Student: The target is an OmpR/PhoB-type domain-containing protein from Micromonospora acroterricola, possibly just one domain of it: MREFELLHLLMLHARRVVTRHQINRLLWSGEGDASNSLNVHIRRLRRRLGDNLRKPSIIVSVRGMGYRLDPP

The starting binder is a nanobody, numbered sequentially along its chain: QVQLQESGGGLVQAGGSLRLSCAASGTISIYTAMGWYRQAPGKQREWVAGIIGRSFTEYADFVKGRFTISRDNAKNTVFLQMNSLKPEDTAVYYCNRIVGLGGLSGGPWGKGTQVTVSS

Modelled complex:
Amino acid sequence: MREFELLHLLMLHARRVVTRHQINRLLWSGEGDASNSLNVHIRRLRRRLGDNLRKPSIIVSVRGMGYRLDPP
Amino acid sequence: QVQLQESGGGLVQAGGSLRLSCAASGTISIYTAMGWYRQAPGKQREWVAGIIGRSFTEYADFVKGRFTISRDNAKNTVFLQMNSLKPEDTAVYYCNRIVGLGGLSGGPWGKGTQVTVSS
Repeated sequence: MREFELLHLLMLHARRVVTRHQINRLLWSGEGDASNSLNVHIRRLRRRLGDNLRKPSIIVSVRGMGYRLDPP
Repeated sequence: QVQLQESGGGLVQAGGSLRLSCAASGTISIYTAMGWYRQAPGKQREWVAGIIGRSFTEYADFVKGRFTISRDNAKNTVFLQMNSLKPEDTAVYYCNRIVGLGGLSGGPWGKGTQVTVSS
């Protein structure tokens, strides 16, 4: 469920940055800083999408901010 | 606006299979999350399965392993393959867009398709 909801959130905001704070607040409410958990979920999501784990092009990391979905 | 029509329901014995179809009147973007829901008599409608894109799928715990959601974008159709059916699966099945977290549905509901599983 976590990866599905994460992908859905990113797709609702396609081509726009969704911050780590927004992701944690919307998906992990009440868990506080879940930065390690988010990294694990992003890696799993990239794997399930067939994204490149070294040079991601579908789920793009935006340094210091969060993630952006760039539809292929 | 795109309209959705469910079909493929019927009467089947426990252990049997059915394939439900959700035909759209127009193009559904690959970015549109689609879902199946069901409502048994006297119960609230509940989310069953969802699909994003071509093959990113998720299932409610009660159906995991028995049902498979898929889509054919060329035909604007979403499917639910239902195997190992149980009497508890008896319900009207609906498809809809998923527009929010937790499987929140969008748009008006269709008539649905009745699935009846006899013991």

Where does it sit?

Tutor: On a mostly helical, largely hydrophobic surface. All structures here are generated by modelling, and the binding effects are computed from them, not measured. In the binder's CDR1 loop, Y31 rests against target M11 and P71. In CDR2, I52 covers target F4, L7, H8 and M11, F56 lies between two target helices, and E58 meets target M1. In CDR3, I98 contacts target F4 and H8, while L101 reaches target E5, L26 and L27.

Student: Which better describes V99->T/G100->Y: a stronger binder than the starting design, or a weaker one?

Tutor: Neither; it is predicted to bind about equally, so the starting design remains the running best. Both positions only graze the target, around H8 and L12, before and after. Binder L101 gains contact with target L9, but even the large tyrosine finds little to touch.

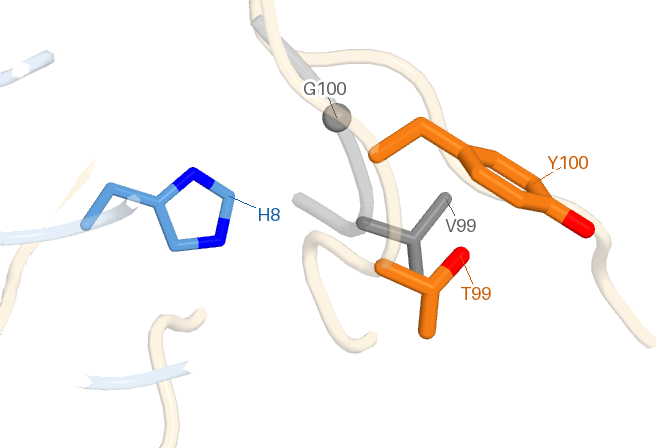
V99->T/G100->Y near target H8, with old side chains gray, new ones orange and target residues blue. These views use one predicted model apiece and draw its polar contacts as dashes; the discussion ignores those that don't recur across predictions.

Student: To decide what to keep, should we expect F56->I/E58->D/V99->T to bind worse than the running best?

Tutor: No, it is predicted to bind better, and becomes the running best. The smaller I56 keeps target E3, F4 and R48 but gives up L7, L45 and L49. D58 preserves the hydrogen bond to the target's M1 backbone, although it sits near the like-charged target E5. T99 stays peripheral.

Binder Y31 now reaches target L49 and I58, and binder S55 replaces T57 in hydrogen bonding to target R48. Binder W47 and I98 lose target M1 and F4, respectively. Smaller side chains may let the loops settle differently, but no single mutation can take the credit.

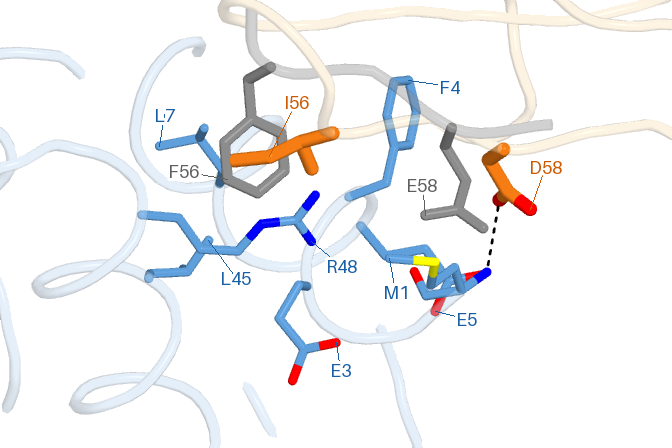
F56->I/E58->D with target M1, E3, F4, E5, L7, L45 and R48.

Student: Does D58->M/G100->I weaken or strengthen binding?

Tutor: It greatly weakens predicted binding, and no reliable pose emerges. Methionine cannot reproduce the aspartate's hydrogen bond to target M1, a plausible cost, though isoleucine could also constrain CDR3.

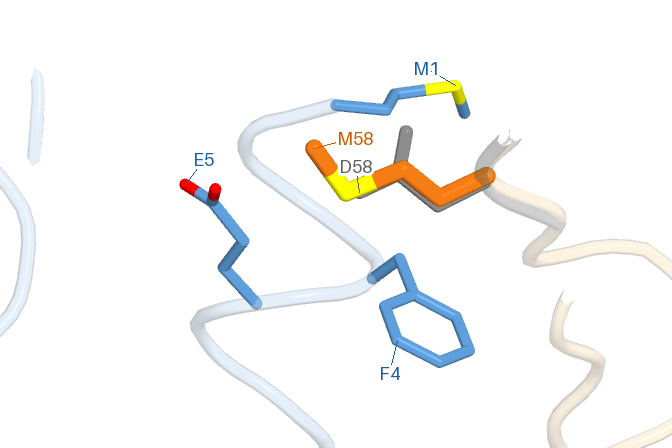
D58->M overlaid on the earlier pose, with target M1, F4 and E5.

Student: Would you label G50->I/I98->V a gain, a loss or neutral?

Tutor: A predicted loss. I50 presses against target F4, which glycine only brushes. V98 still touches target H8 but loses its backbone hydrogen bond there. The binder shifts, and its S55 bond to target R48 disappears. Added bulk at position 50 may displace the binder, trading hydrogen bonds for packing.

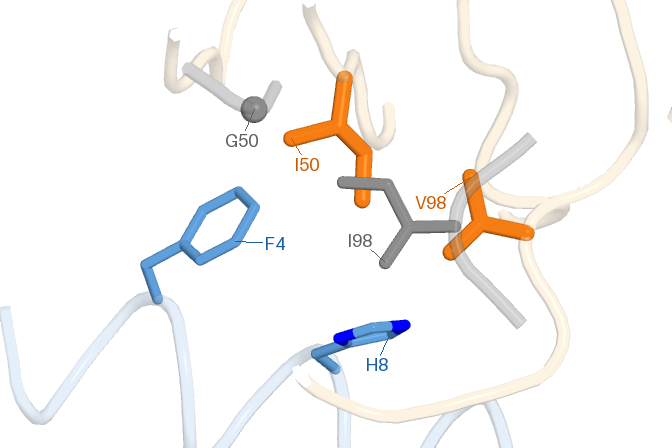
G50->I/I98->V beside target F4 and H8.

Student: Is I52->A/G100->P a stronger or weaker binder than the running best?

Tutor: A much weaker one in the prediction, with no trustworthy placement. Alanine probably cannot cover target F4, L7 and H8 as isoleucine does, while proline restricts a flexible backbone near target H8 and L12. Either could matter.

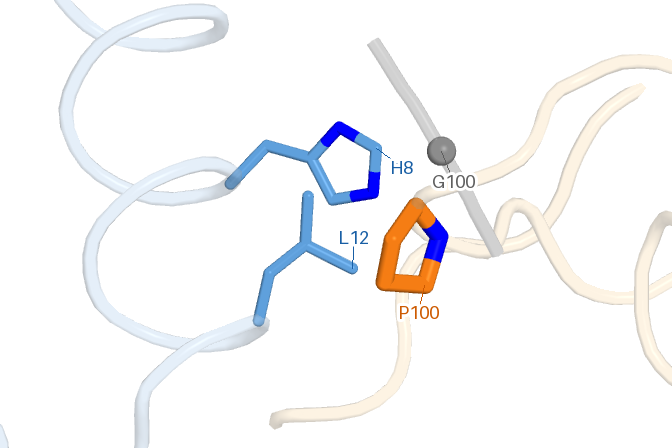
G100->P overlaid on the earlier pose, with target H8 and L12.

Student: Should Y31->N/D58->G/G100->P bind worse than the running best?

Tutor: Yes, it is predicted to be far worse, and its pose is uncertain. Asparagine replaces a ring spanning target M11, L49, I58, P71 and P72, glycine removes the side chain bonded to target M1, and proline stiffens CDR3. Their costs cannot be separated.

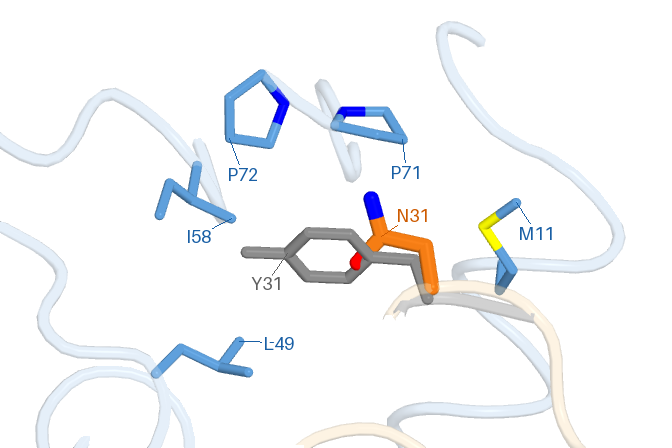
Y31->N overlaid on the earlier pose, with target M11, L49, I58, P71 and P72.

Student: Does I52->Q/L101->F weaken or strengthen binding?

Tutor: It weakens modelled binding. Q52 keeps target F4, L7 and H8 and adds a hydrogen bond to the H8 backbone. F101, like the leucine in the running best, touches target L9 and L12. A backbone hydrogen bond to target H8 passes from binder I98 to G100. These contacts don't explain the loss, though burying a polar amide among hydrophobic residues may be costly.

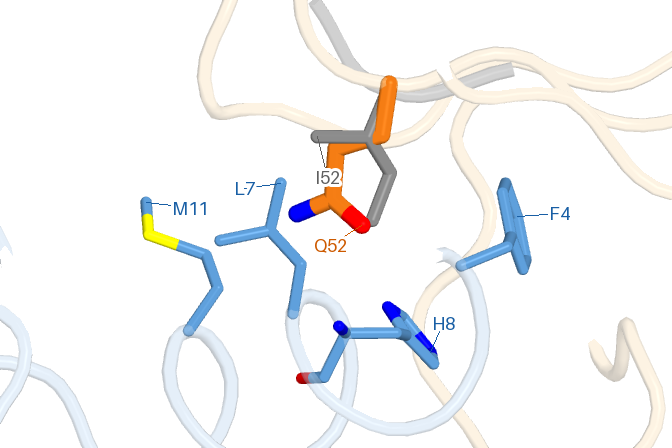
I52->Q among target F4, L7, H8 and M11.

Student: Is I52->Y/I56->F a gain, a loss or neutral?

Tutor: A large predicted loss, without a dependable pose. Both isoleucines lean on target F4, so two aromatic replacements may crowd the same space. Phenylalanine fits at position 56 in the starting design, which points toward the tyrosine or the combination.

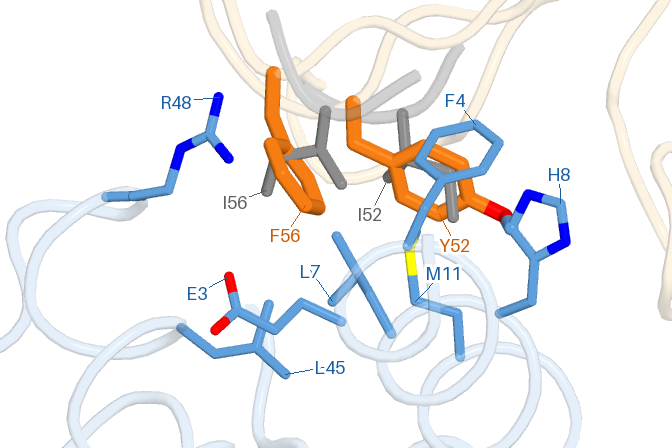
I52->Y/I56->F with target E3, F4, L7, H8, M11, L45 and R48.

Student: Which describes G100->M/G106->A: stronger than the running best, or weaker?

Tutor: Stronger, as predicted binding goes, and both mutations carry forward. M100 only skims target H8, where glycine skims H8 and L12, and position 106 has no consistent contact either way. The contacts offer no explanation, but replacing glycines might reduce the loop's flexibility.

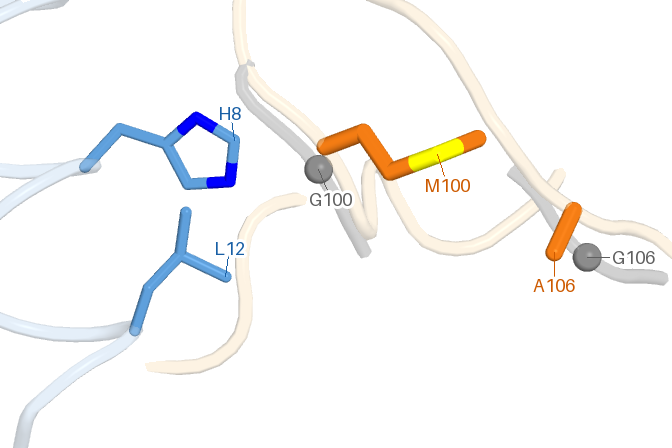
G100->M/G106->A with target H8 and L12.

Student: In choosing what to keep, should we expect I56->F/I98->E to bind worse?

Tutor: Yes, worse than the running best in the prediction. F56 gains target L45 but loses M1 and F4, and binder Y31 loses target L49 and I58. Y31 also lacks those contacts in the starting design, suggesting that F56 interferes with its seating. E98 retains the packing and backbone bond with target H8, though its charge could carry a separate cost.

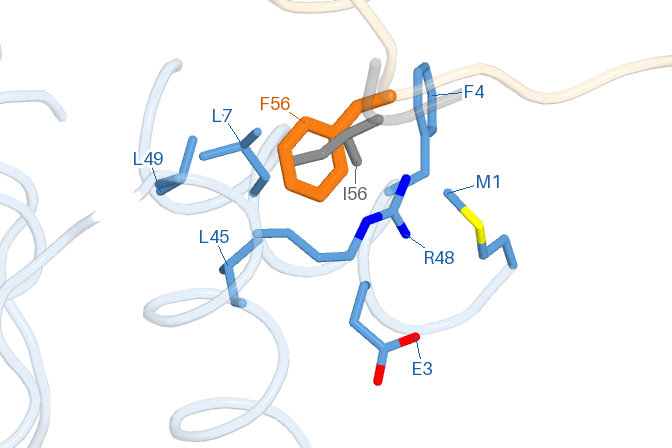
I56->F with target M1, E3, F4, L7, L45, R48 and L49.

Student: Does D58->Q/T99->V strengthen binding or weaken it?

Tutor: It weakens computed binding. Q58 keeps target F4 and hydrogen bonds to target E5, but loses both its packing and its hydrogen bond with target M1. Position 99 remains marginal, so losing M1 seems the likelier cause.

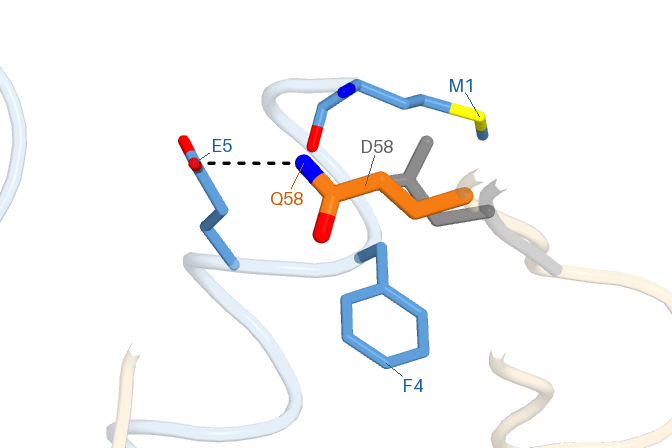
D58->Q beside target M1, F4 and E5.

Student: How would you label A33->T/G50->L/T57->S: gain, loss or neutral?

Tutor: A large predicted loss, and the mutant cannot be placed reliably. Binder A33 sits against target H8 and G50 near target F4, so enlarging them may cause crowding. Binder T57 only brushes target M1 and F4, leaving little contact for serine to lose.

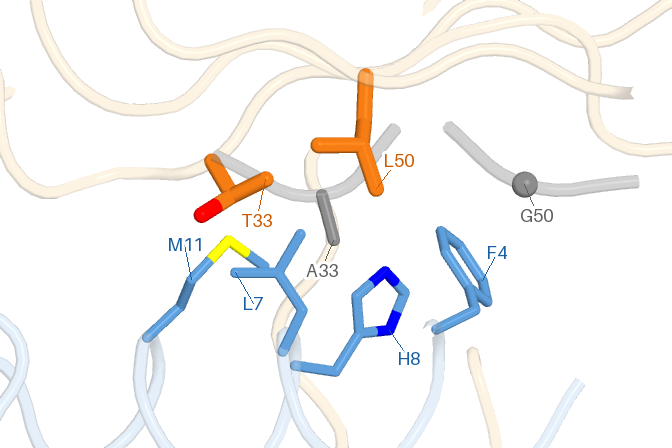
A33->T/G50->L with target F4, L7, H8 and M11.

Student: Is R54->G/S55->G a stronger binder than the running best, or a weaker one?

Tutor: It is predicted to be stronger and becomes the running best. Position 54 has no stable target contact before or after. Position 55 now bonds to target R48 through its backbone, which glycine preserves. With those contacts unchanged, one possibility is that glycines ease the CDR2 turn.

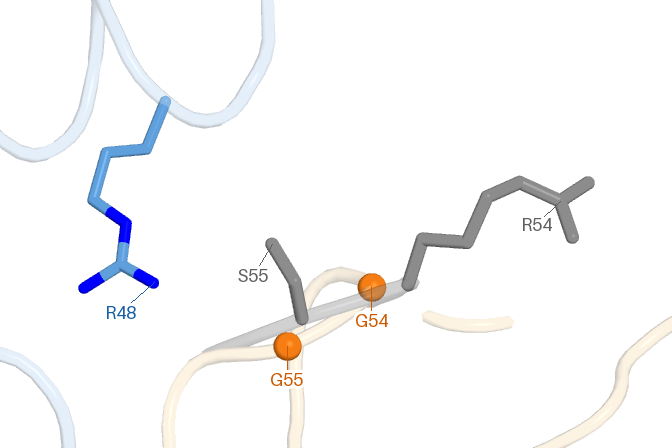
R54->G/S55->G near target R48.

Student: Should we expect D58->N/L101->G to bind worse than the running best?

Tutor: Yes, the prediction is far worse. N58 keeps target F4 but lets go of M1, and G101 loses the leucine's packing against target L9 and L12. The binder moves, and its Y31 loses target M11. Any relief from removing the negative charge near target E5 appears outweighed.

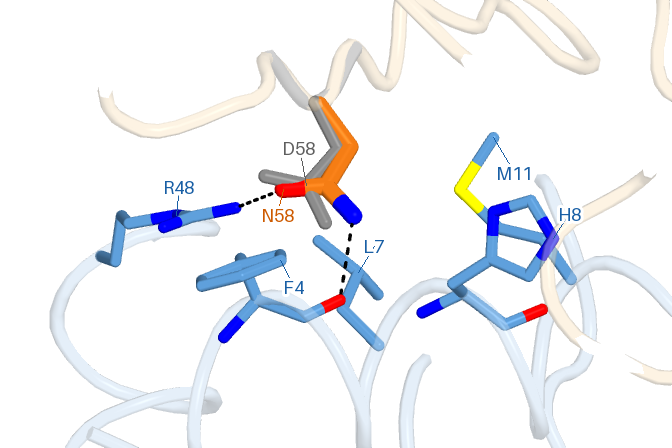
D58->N with the old binder overlaid on the new pose, showing target F4, L7, H8, M11 and R48.

Student: Does I52->G/G53->L weaken or strengthen binding?

Tutor: It sharply weakens predicted binding and leaves the pose unresolved. G52 has no side chain to cover target F4, L7 and H8, and leucine may not fit where binder G53 grazes target L7 and L49.

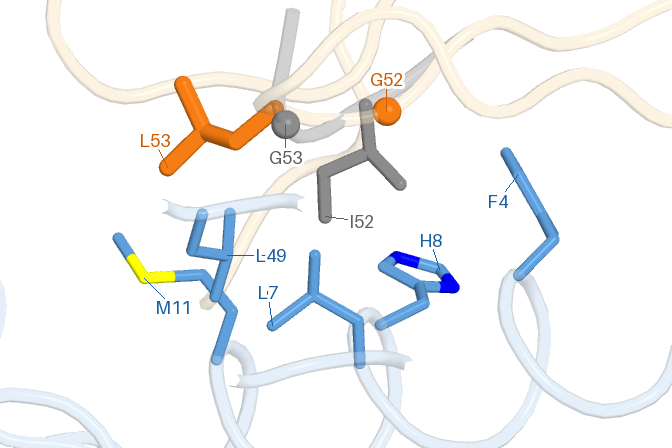
I52->G/G53->L overlaid on the earlier pose, with target F4, L7, H8, M11 and L49.

Student: Gain, loss or neutral for G50->F/I56->L/D58->N?

Tutor: A large computed loss, with no convincing pose. All three positions border target F4. Plausibly the new ring crowds it, leucine's different branching alters the fit, or asparagine again fails to hold target M1.

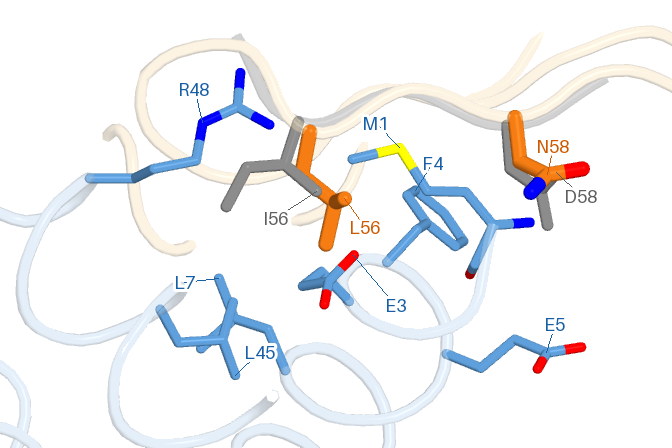
I56->L/D58->N overlaid on the earlier pose, with target M1, E3, F4, E5, L7, L45 and R48.

Student: Which better describes I52->L/I56->K: stronger or weaker than the running best?

Tutor: Much weaker by prediction, and its placement is uncertain. Leucine keeps the hydrophobicity but changes the shape offered to target F4, L7 and H8. Lysine puts a positive charge where isoleucine meets target M1, E3, F4 and R48. It could pair with E3, but burial or repulsion from R48 may dominate.

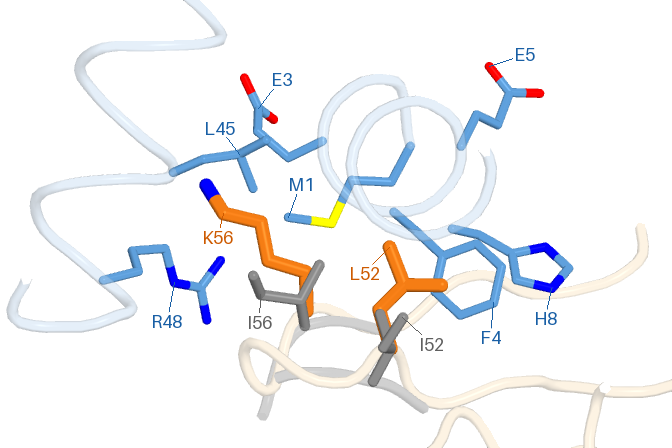
I52->L/I56->K overlaid on the earlier pose, with target M1, E3, F4, E5, H8, L45 and R48.

Student: Which design is best overall?

Tutor: The one carrying R54->G/S55->G/F56->I/E58->D/V99->T/G100->M/G106->A. It has a confidently modelled interface and is predicted to bind far better than the start: QVQLQESGGGLVQAGGSLRLSCAASGTISIYTAMGWYRQAPGKQREWVAGIIGGGITDYADFVKGRFTISRDNAKNTVFLQMNSLKPEDTAVYYCNRITMLGGLSAGPWGKGTQVTVSS

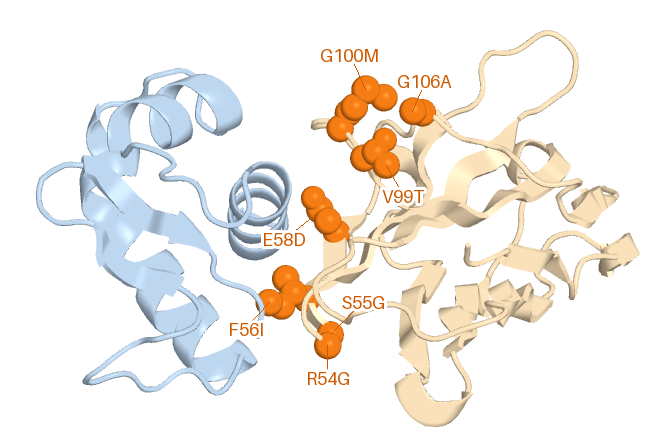
The whole final complex, with the target pale blue, the binder pale orange and side chains that differ from the start as orange spheres.

Student: What does this target want from a binder?

Tutor: The predictions favor compact, branched hydrophobic residues around target F4, namely isoleucine at binder positions 52 and 56. They favor aspartate at binder 58, hydrogen bonded to the target's M1 backbone. Around these, the best design keeps aromatic Y31 across target M11, L49 and P71, small A33 and hydrophobic I98 against target H8, and L101 against target L9 and L12. Backbone hydrogen bonds link binder 55 to target R48 and binder 98 to target H8. Loop positions with little side-chain contact count too, as the favored G54/G55 and M100/A106 pairs suggest.

In the binder, the predictions argue against bulk at 50, replacing I52, an aromatic or lysine at 56, losing the acid at 58, proline at 100, and shrinking Y31 or L101. Every mutant combines mutations, so each of these preferences remains an inference.